# Substitutions in a nanobody designed against Mediator subunit 31

The target is Mediator of RNA polymerase II transcription subunit 31, from Dothideomycetes.

Target sequence: MVQSEQENGSANAAAGRIQYGGHDRFTLELEFVQMLSNPHYLQHLAAQKLLDNDEFLAYLDYLQYFRQPNYVRFLQYPGPTLRALDLLKQEQFRKDILKPEAVERMAQEGLEAATSGC

Starting nanobody, numbered sequentially along the chain: ELQLVESGGGLVQAGGSLTVSCAASGFTSGISTMGWSRQAPGKERELVAMINNRGDTAYADTVEGRFTISRDNAKNTLYLQMNSLKPEDTAMYYCVALKTYIERGYIYPATYWGQGTQVTVSG

Structure prediction before any mutation:
Amino acid sequence: MVQSEQENGSANAAAGRIQYGGHDRFTLELEFVQMLSNPHYLQHLAAQKLLDNDEFLAYLDYLQYFRQPNYVRFLQYPGPTLRALDLLKQEQFRKDILKPEAVERMAQEGLEAATSGC
Amino acid sequence: ELQLVESGGGLVQAGGSLTVSCAASGFTSGISTMGWSRQAPGKERELVAMINNRGDTAYADTVEGRFTISRDNAKNTLYLQMNSLKPEDTAMYYCVALKTYIERGYIYPATYWGQGTQVTVSG
Repeated sequence: MVQSEQENGSANAAAGRIQYGGHDRFTLELEFVQMLSNPHYLQHLAAQKLLDNDEFLAYLDYLQYFRQPNYVRFLQYPGPTLRALDLLKQEQFRKDILKPEAVERMAQEGLEAATSGC
Repeated sequence: ELQLVESGGGLVQAGGSLTVSCAASGFTSGISTMGWSRQAPGKERELVAMINNRGDTAYADTVEGRFTISRDNAKNTLYLQMNSLKPEDTAMYYCVALKTYIERGYIYPATYWGQGTQVTVSG
């Protein structure tokens, strides 16, 4: 009846849980976590104050599950992706990504990691 | 643009088998991972199976042992063999492909979905 998302309700809300535009959760997370390797996208998230939002930071921590062998194998570029998750743990990085030089540095590091991890 | 077209859905008796397929066409280079998701009426869309370029697979617990995902990279076709079907497997089955490429030093993942093929299990 009333548990959801825990939260369901019955009818539930949950059973009728939020559907991500008709997509499953894993597939959305697989796309999203790989977007985190794009420093311009991170700068956008910072500008939207999401990198200051504790619930969002908890969600980023949950995405660390992609490090597990059964999930990392589905990342096209695991090096840049997992590096981005590590950088996002650092408060100083989250503040710095608004700066152009941080964006340029991350882009260069990501390209190097992606070409070696292909 | 990359397009995905599912086929093979239909009505099947409980305990029966069915294979659905997904043909990829258009800009198919750069597809690293393909998979199947399903959505029953009133339910959240859920992952059924995924397969990467090397043949590594993952399955939802509810289908493991009964369903087999495979892909033919030469034909750009994804398959889902469904055995021991149950009424609970009734859903629209969607093909999904993740395409990732690098442009100007940036990684761009993109997810593409087909329109779905209906699988209905009676009994």

All structures here, and all verdicts on whether a change helps, hurts or preserves binding, are computed rather than measured.

## L98I

Q: What happens when the nanobody's Leu98, in CDR3, becomes isoleucine?

A: The variant is expected to be a weaker binder, so the starting sequence remains the working design. Leu98 rests against target Leu30, while the variant cannot be placed reliably on the target. Isoleucine is just as hydrophobic but branches closer to the backbone, which may fit less well in these particular surroundings.

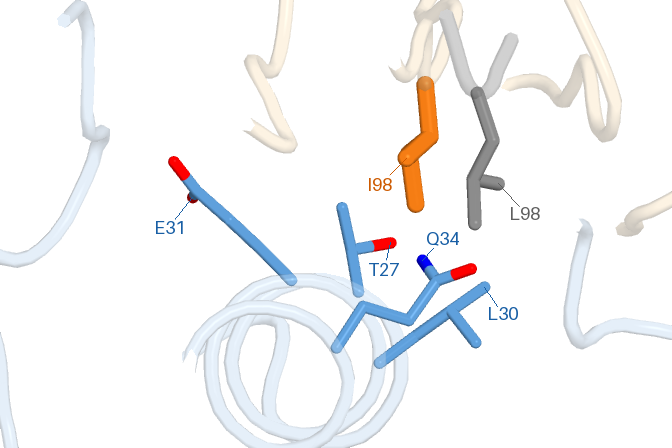
L98I near target Thr27, Leu30, Glu31 and Gln34, with the old side chain gray, the new one orange and target residues blue. Each close-up shows one of several predicted models, with close polar atoms joined by dashes; a bond that most other predictions lack is treated as absent in the text.

## N52H + Y106F

Q: How does the nanobody fare with histidine for Asn52 in CDR2 and phenylalanine for Tyr106 in CDR3?

A: The pair brings a large predicted loss and is dropped. Asn52 hydrogen-bonds to the backbone of target Arg73 and touches Phe74. Tyr106 lies against target Asn38, Pro39, His40 and Ala107, with a hydrogen bond to His40. Phenylalanine lacks tyrosine's hydroxyl and histidine is bulkier than asparagine, so both bonds may suffer. No dependable complex emerges, and neither substitution can be singled out.

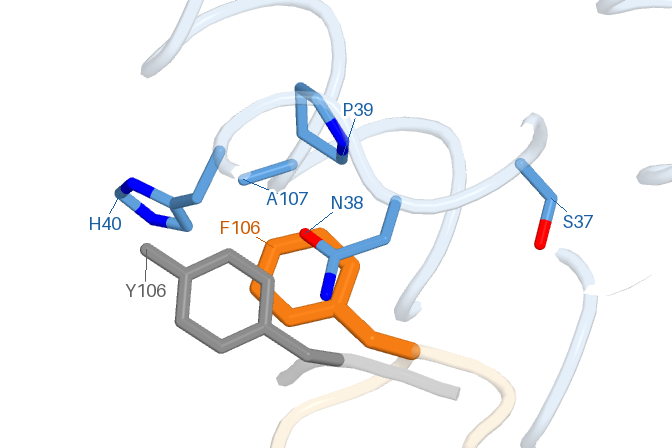
Y106F beside target Asn38, Pro39, His40 and Ala107.

## D56K + T111M

Q: What about lysine for Asp56 in CDR2, together with methionine for Thr111 in CDR3?

A: This is predicted to impair binding severely, and neither substitution is kept. Asp56 sits against target Arg73, and Thr111 hydrogen-bonds to target Glu31. The new contacts are uncertain, but lysine would bring a positive charge toward an arginine, and methionine has no hydroxyl to offer the glutamate. Either could be responsible.

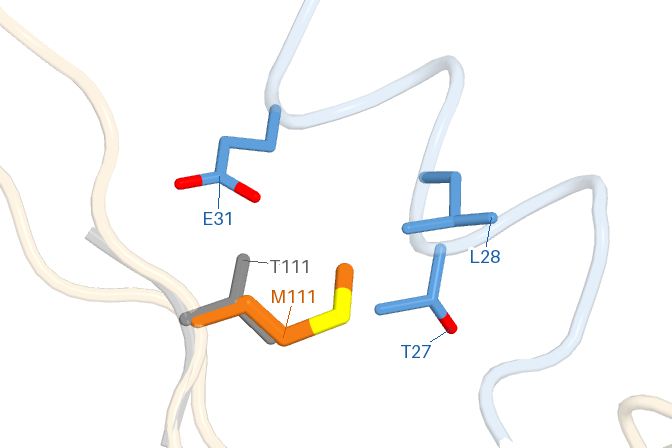
T111M near target Thr27, Leu28 and Glu31, with the variant overlaid on the earlier design's pose.

## L98V

Q: What does shortening CDR3's Leu98 to valine do?

A: It is predicted to diminish binding, and the working design keeps leucine. The smaller side chain might reach target Leu30 less well, although without a trustworthy model of the bound variant this remains a guess.

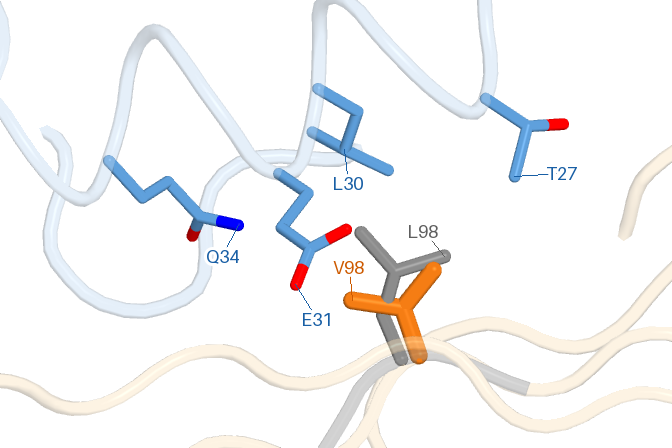
L98V alongside target Thr27, Leu30, Glu31 and Gln34.

## T33V

Q: What if Thr33, in CDR1, becomes valine?

A: The result is a predicted gain, and T33V enters the working design. Thr33 only grazes target Leu30 and Phe74, whereas Val33 settles against Phe74. Valine has nearly the same shape as threonine, with a methyl in place of the hydroxyl. That probably makes it a better neighbor for these two nonpolar side chains, without demanding much more room.

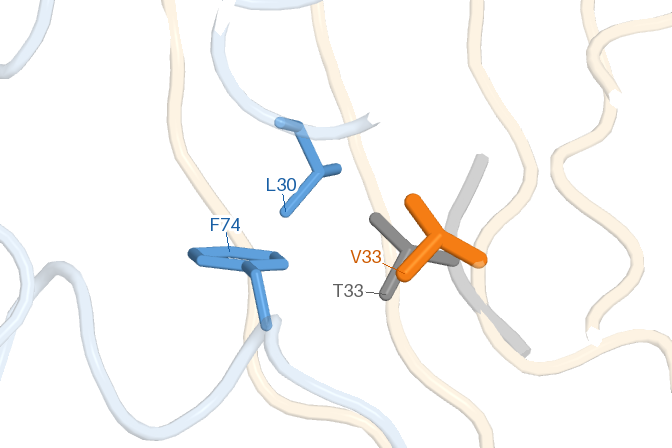
T33V next to target Leu30 and Phe74.

## N52Y

Q: How does tyrosine do in place of CDR2's Asn52?

A: This variant is expected to be a much weaker binder and is set aside. It has no clear position on the target. Asparagine's short amide reaches the backbone of target Arg73 while fitting beside Phe74, a geometry that a large aromatic ring is unlikely to reproduce.

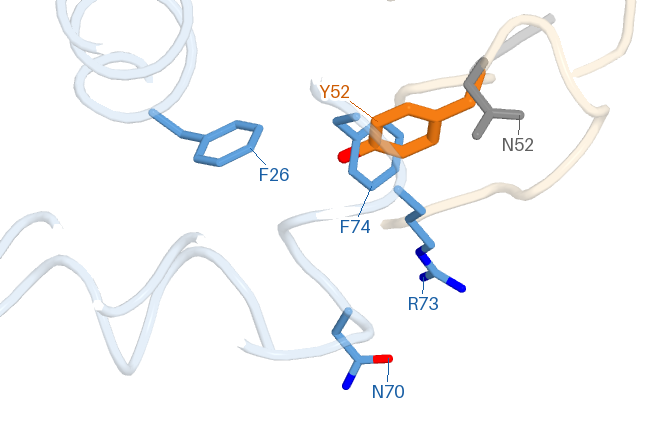
N52Y near target Phe26, Asn70, Arg73 and Phe74, with the variant superimposed on the earlier design's pose.

## M50H + P109L

Q: What follows from changing Met50 in CDR2 to histidine and Pro109 in CDR3 to leucine?

A: Together they are predicted to diminish binding sharply, so the working design stays as it is. Met50 contacts target Phe26, and Pro109 lies against target Glu31, Gln34 and Met35. Histidine may be too polar for the first spot, or leucine too bulky for the second. The modelled complex is too uncertain to distinguish these possibilities.

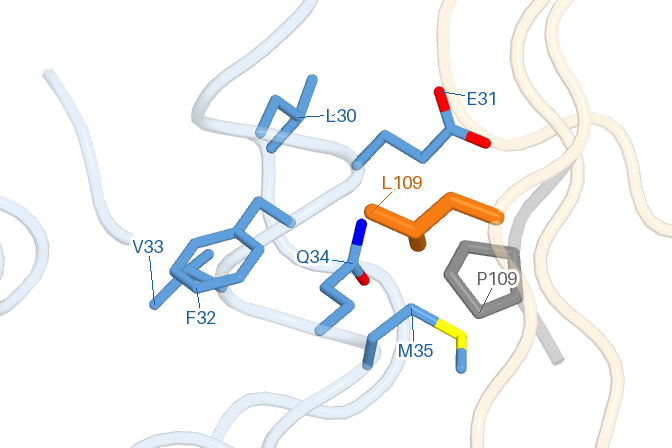
P109L near target Glu31, Gln34 and Met35, with the variant laid over the earlier design's pose.

## P109A

Q: And if CDR3's Pro109 becomes alanine?

A: P109A is predicted to boost binding and joins T33V in the working design. Ala109 keeps proline's contacts with target Glu31 and Met35 but gives up Gln34. Nearby, the backbone of nanobody Ile107 gains a hydrogen bond to target Asn38. Proline's ring restricts the backbone, so removing it may let the loop adjust enough to form that bond.

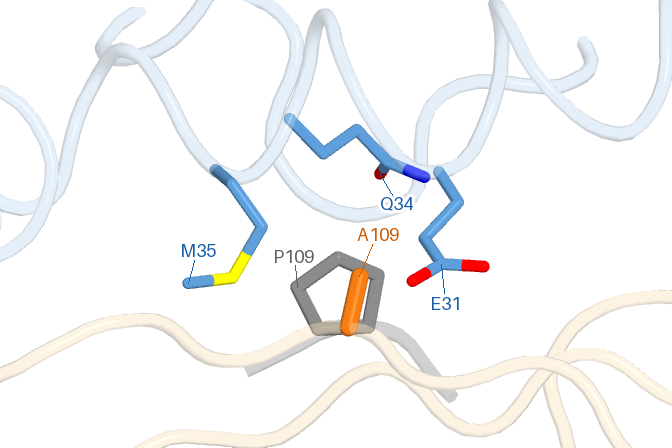
P109A facing target Glu31, Gln34 and Met35.

## I102L

Q: What is the effect of exchanging Ile102, in CDR3, for leucine?

A: Predicted binding is about the same, and Ile102 stays. Both side chains touch target Tyr77, but leucine trades target Leu111 for Ala114, and the nanobody shifts on the target. One hydrophobic contact seems to stand in for another.

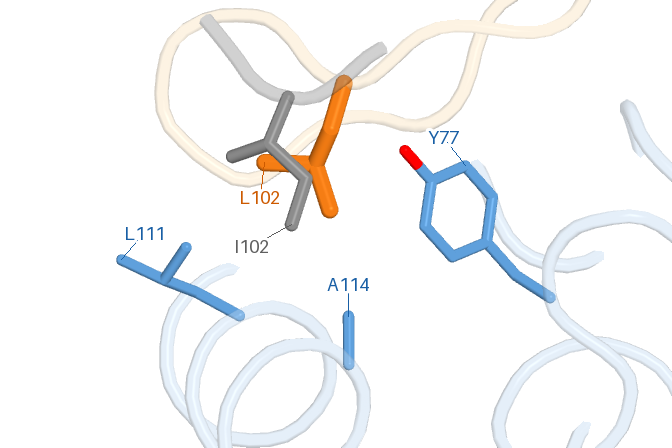
I102L among target Tyr77, Leu111 and Ala114.

## Y59T

Q: How does the design respond to threonine in place of Tyr59, in CDR2?

A: Binding is expected to be essentially unchanged, and the substitution is not adopted. Tyr59 merely brushes target Ile18, and Thr59 makes no lasting contact, so there is probably little to lose here. Nanobody Val33 picks up target Leu30 without an evident benefit.

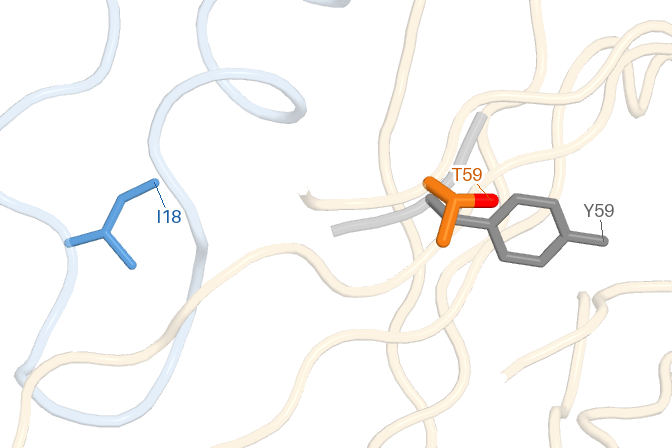
Y59T with target Ile18.

## A58L

Q: What happens when Ala58, in CDR2, grows into leucine?

A: The change is predicted to be roughly neutral, so the working design is unaltered. Ala58 touches target Ile18 and Phe74, while Leu58 reaches the target's aromatic Phe26, Tyr71 and Phe74. Nanobody Val33 and Ile102 also gain contacts with target Leu30 and Ala114, respectively. However, the backbone of nanobody Thr57 loses its hydrogen bond to target Arg73, which may offset the added packing.

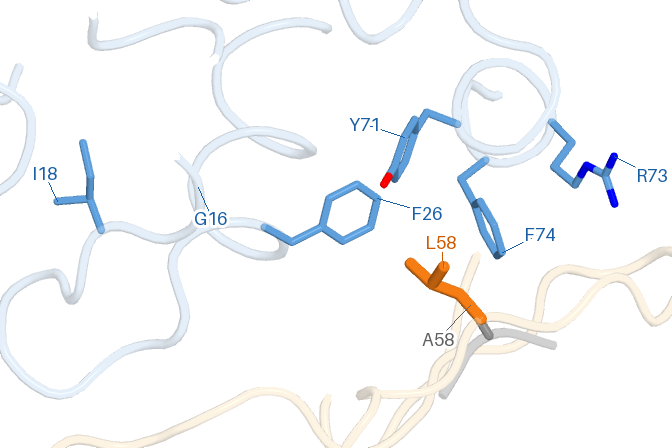
A58L amid target Ile18, Phe26, Tyr71, Arg73 and Phe74.

## Y106M

Q: How does methionine compare with tyrosine at CDR3 position 106?

A: A large predicted loss follows, and Tyr106 is retained. Tyrosine contacts target Pro39, His40 and Ala107 and hydrogen-bonds to His40. Methionine touches target Asn38, Pro39 and His40, but loses both that bond and Ala107. Nanobody Ile107 gains contact with target Gln34 while losing its backbone bond to Asn38. Packing alone apparently cannot replace these polar interactions.

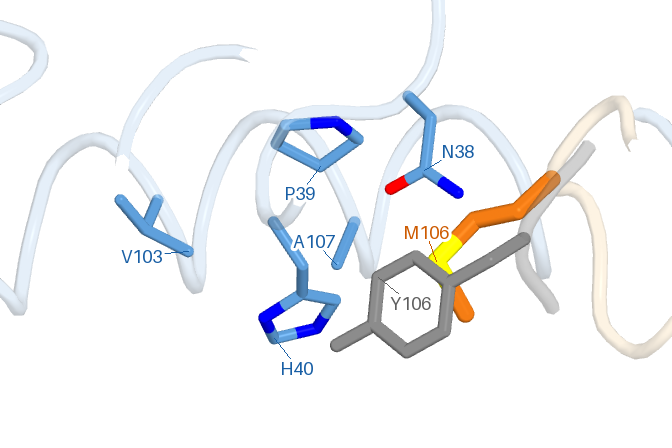
Y106M against target Asn38, Pro39, His40 and Ala107.

## A58L + L98I

Q: What do leucine at CDR2 position 58 and isoleucine at CDR3 position 98 do together?

A: The pair is predicted to improve binding, and both join T33V and P109A in the working design. Leu58 again exchanges target Ile18 for Phe26 and Tyr71 while keeping Phe74. Ile98 touches target Leu30, where Leu98 reaches both Leu30 and Glu31. Nanobody Val33 gains target Leu30 and nanobody Ile102 gains target Ala114, this time without the cost of Thr57's hydrogen bond.

A58L alone is neutral in this background, and L98I alone is a predicted loss in the starting sequence. Isoleucine may help the interface accommodate Leu58, but T33V and P109A could also have changed what position 98 prefers. A substitution's value can depend on the sequence around it.

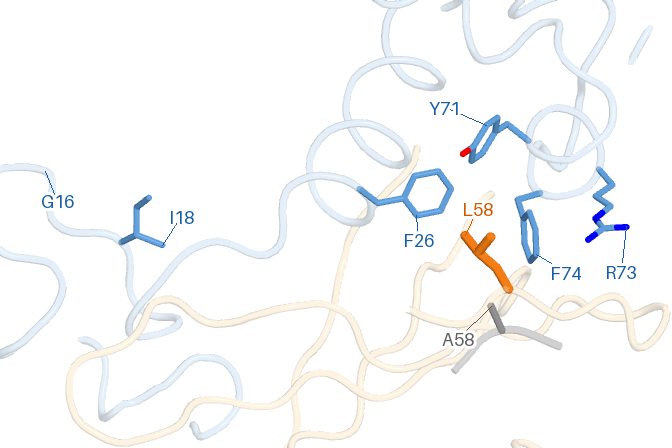
A58L with target Ile18, Phe26, Tyr71, Arg73 and Phe74.

## Y106N

Q: What if CDR3's Tyr106 becomes asparagine?

A: The variant is expected to be a weaker binder and is not carried forward. Asn106 touches only target Asn38, giving up Pro39, Ala107 and the hydrogen-bonded His40. Asparagine can form hydrogen bonds, but it is probably too short to reach tyrosine's partner.

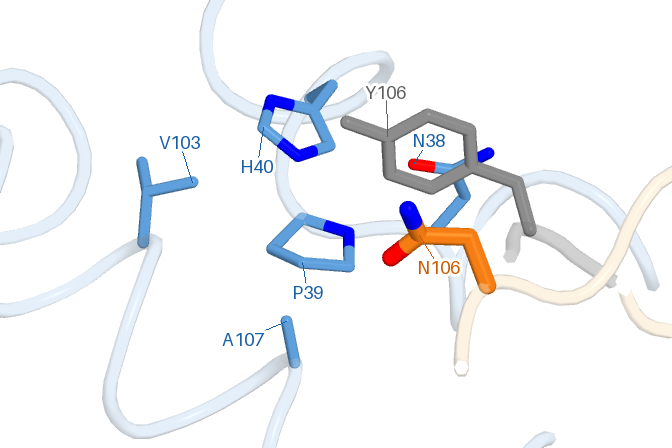
Y106N near target Asn38, Pro39, His40 and Ala107.

## V33E + T111H

Q: What comes of glutamate for Val33 in CDR1, combined with histidine for Thr111 in CDR3?

A: The combination is predicted to impair binding greatly and is discarded. Glu33 lies against target Leu30 and Phe74, as valine does. His111 preserves the hydrogen bond to target Glu31, adds another through its backbone, and leans on target Leu28 and Glu31. Yet the nanobody shifts, and its framework Trp113 loses contact with target Asp24.

Burying a charge among hydrophobic residues is a plausible cost, though the larger histidine could also contribute. Extra contacts do not guarantee a better design.

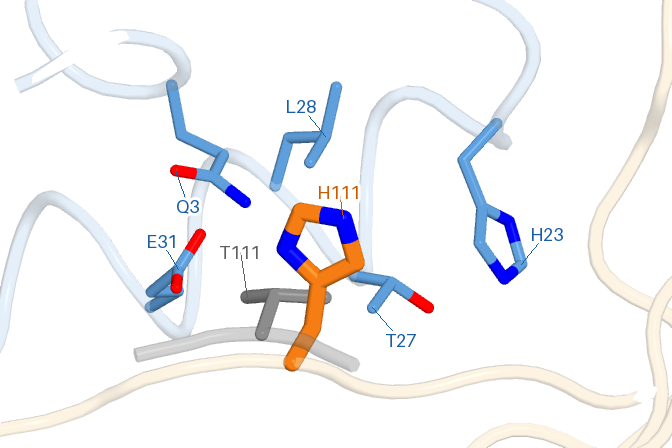
T111H beside target His23, Thr27, Leu28 and Glu31.

## N52V

Q: What does valine do in place of CDR2's Asn52?

A: It produces a large predicted loss, so Asn52 stays. Val52 still touches target Phe74, but its side chain cannot hydrogen-bond to the backbone of Arg73. The nanobody moves: its Met50 and Trp113 gain target Thr27, while its Leu58 and Ile102 lose target Tyr71 and Ala114, respectively. This suggests that the asparagine's bond helps position the wider interface.

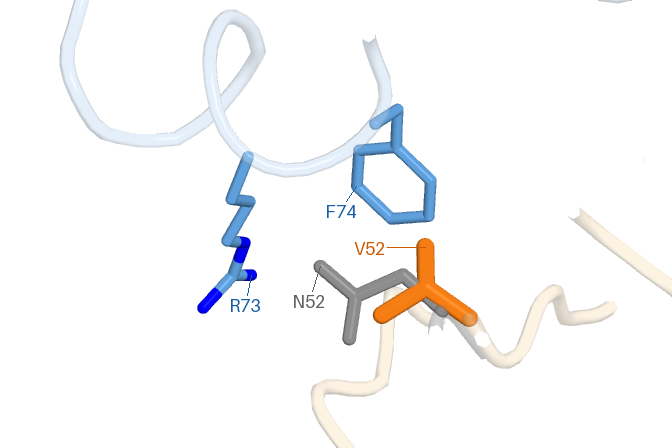
N52V next to target Arg73 and Phe74.

## The final design

The best design overall carries T33V + A58L + L98I + P109A. It is expected to be a much stronger binder than the starting nanobody, and its interface is modelled with confidence.

Final sequence: ELQLVESGGGLVQAGGSLTVSCAASGFTSGISVMGWSRQAPGKERELVAMINNRGDTLYADTVEGRFTISRDNAKNTLYLQMNSLKPEDTAMYYCVAIKTYIERGYIYAATYWGQGTQVTVSG

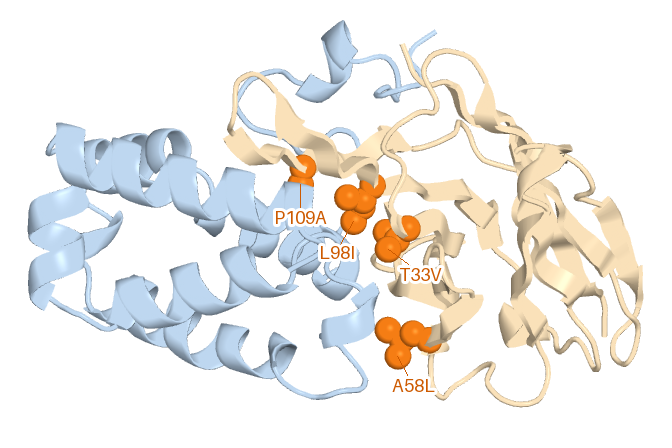
The whole final complex, with the target pale blue, the nanobody pale orange and the side chains that differ from the start as orange spheres.

## What this target wants from a binder

The predictions favor nonpolar side chains over the target patch formed by Phe26, Leu30, Tyr71 and Phe74. The nanobody covers it with Val33, Met50, Leu58 and Ile98, helped by framework Leu47. Valine at 33 is favored on its own, whereas Leu58 and Ile98 show a predicted gain only in the variant that combines them. Beside target Tyr77, nanobody position 102 accepts either isoleucine or leucine.

They also favor precisely placed polar groups. The clearest cases are nanobody Asn52, bonded to the backbone of target Arg73, and nanobody Tyr106, bonded to target His40: every variant that replaces either fares worse. Nanobody Asp56 near target Arg73 and nanobody Thr111 at target Glu31 also look worth keeping, although they are changed only in pairs. At nanobody position 109, alanine is preferred to proline, perhaps because it lets the CDR3 backbone bond to target Asn38.

The predictions argue against bulky or purely nonpolar replacements for the nanobody's Asn52, and against giving up the hydroxyl-bearing ring of its Tyr106. More tentatively, since the evidence comes from paired substitutions, they discourage a charge at binder position 33, a polar ring at 50, a positive charge at 56, and larger side chains at 109 and 111.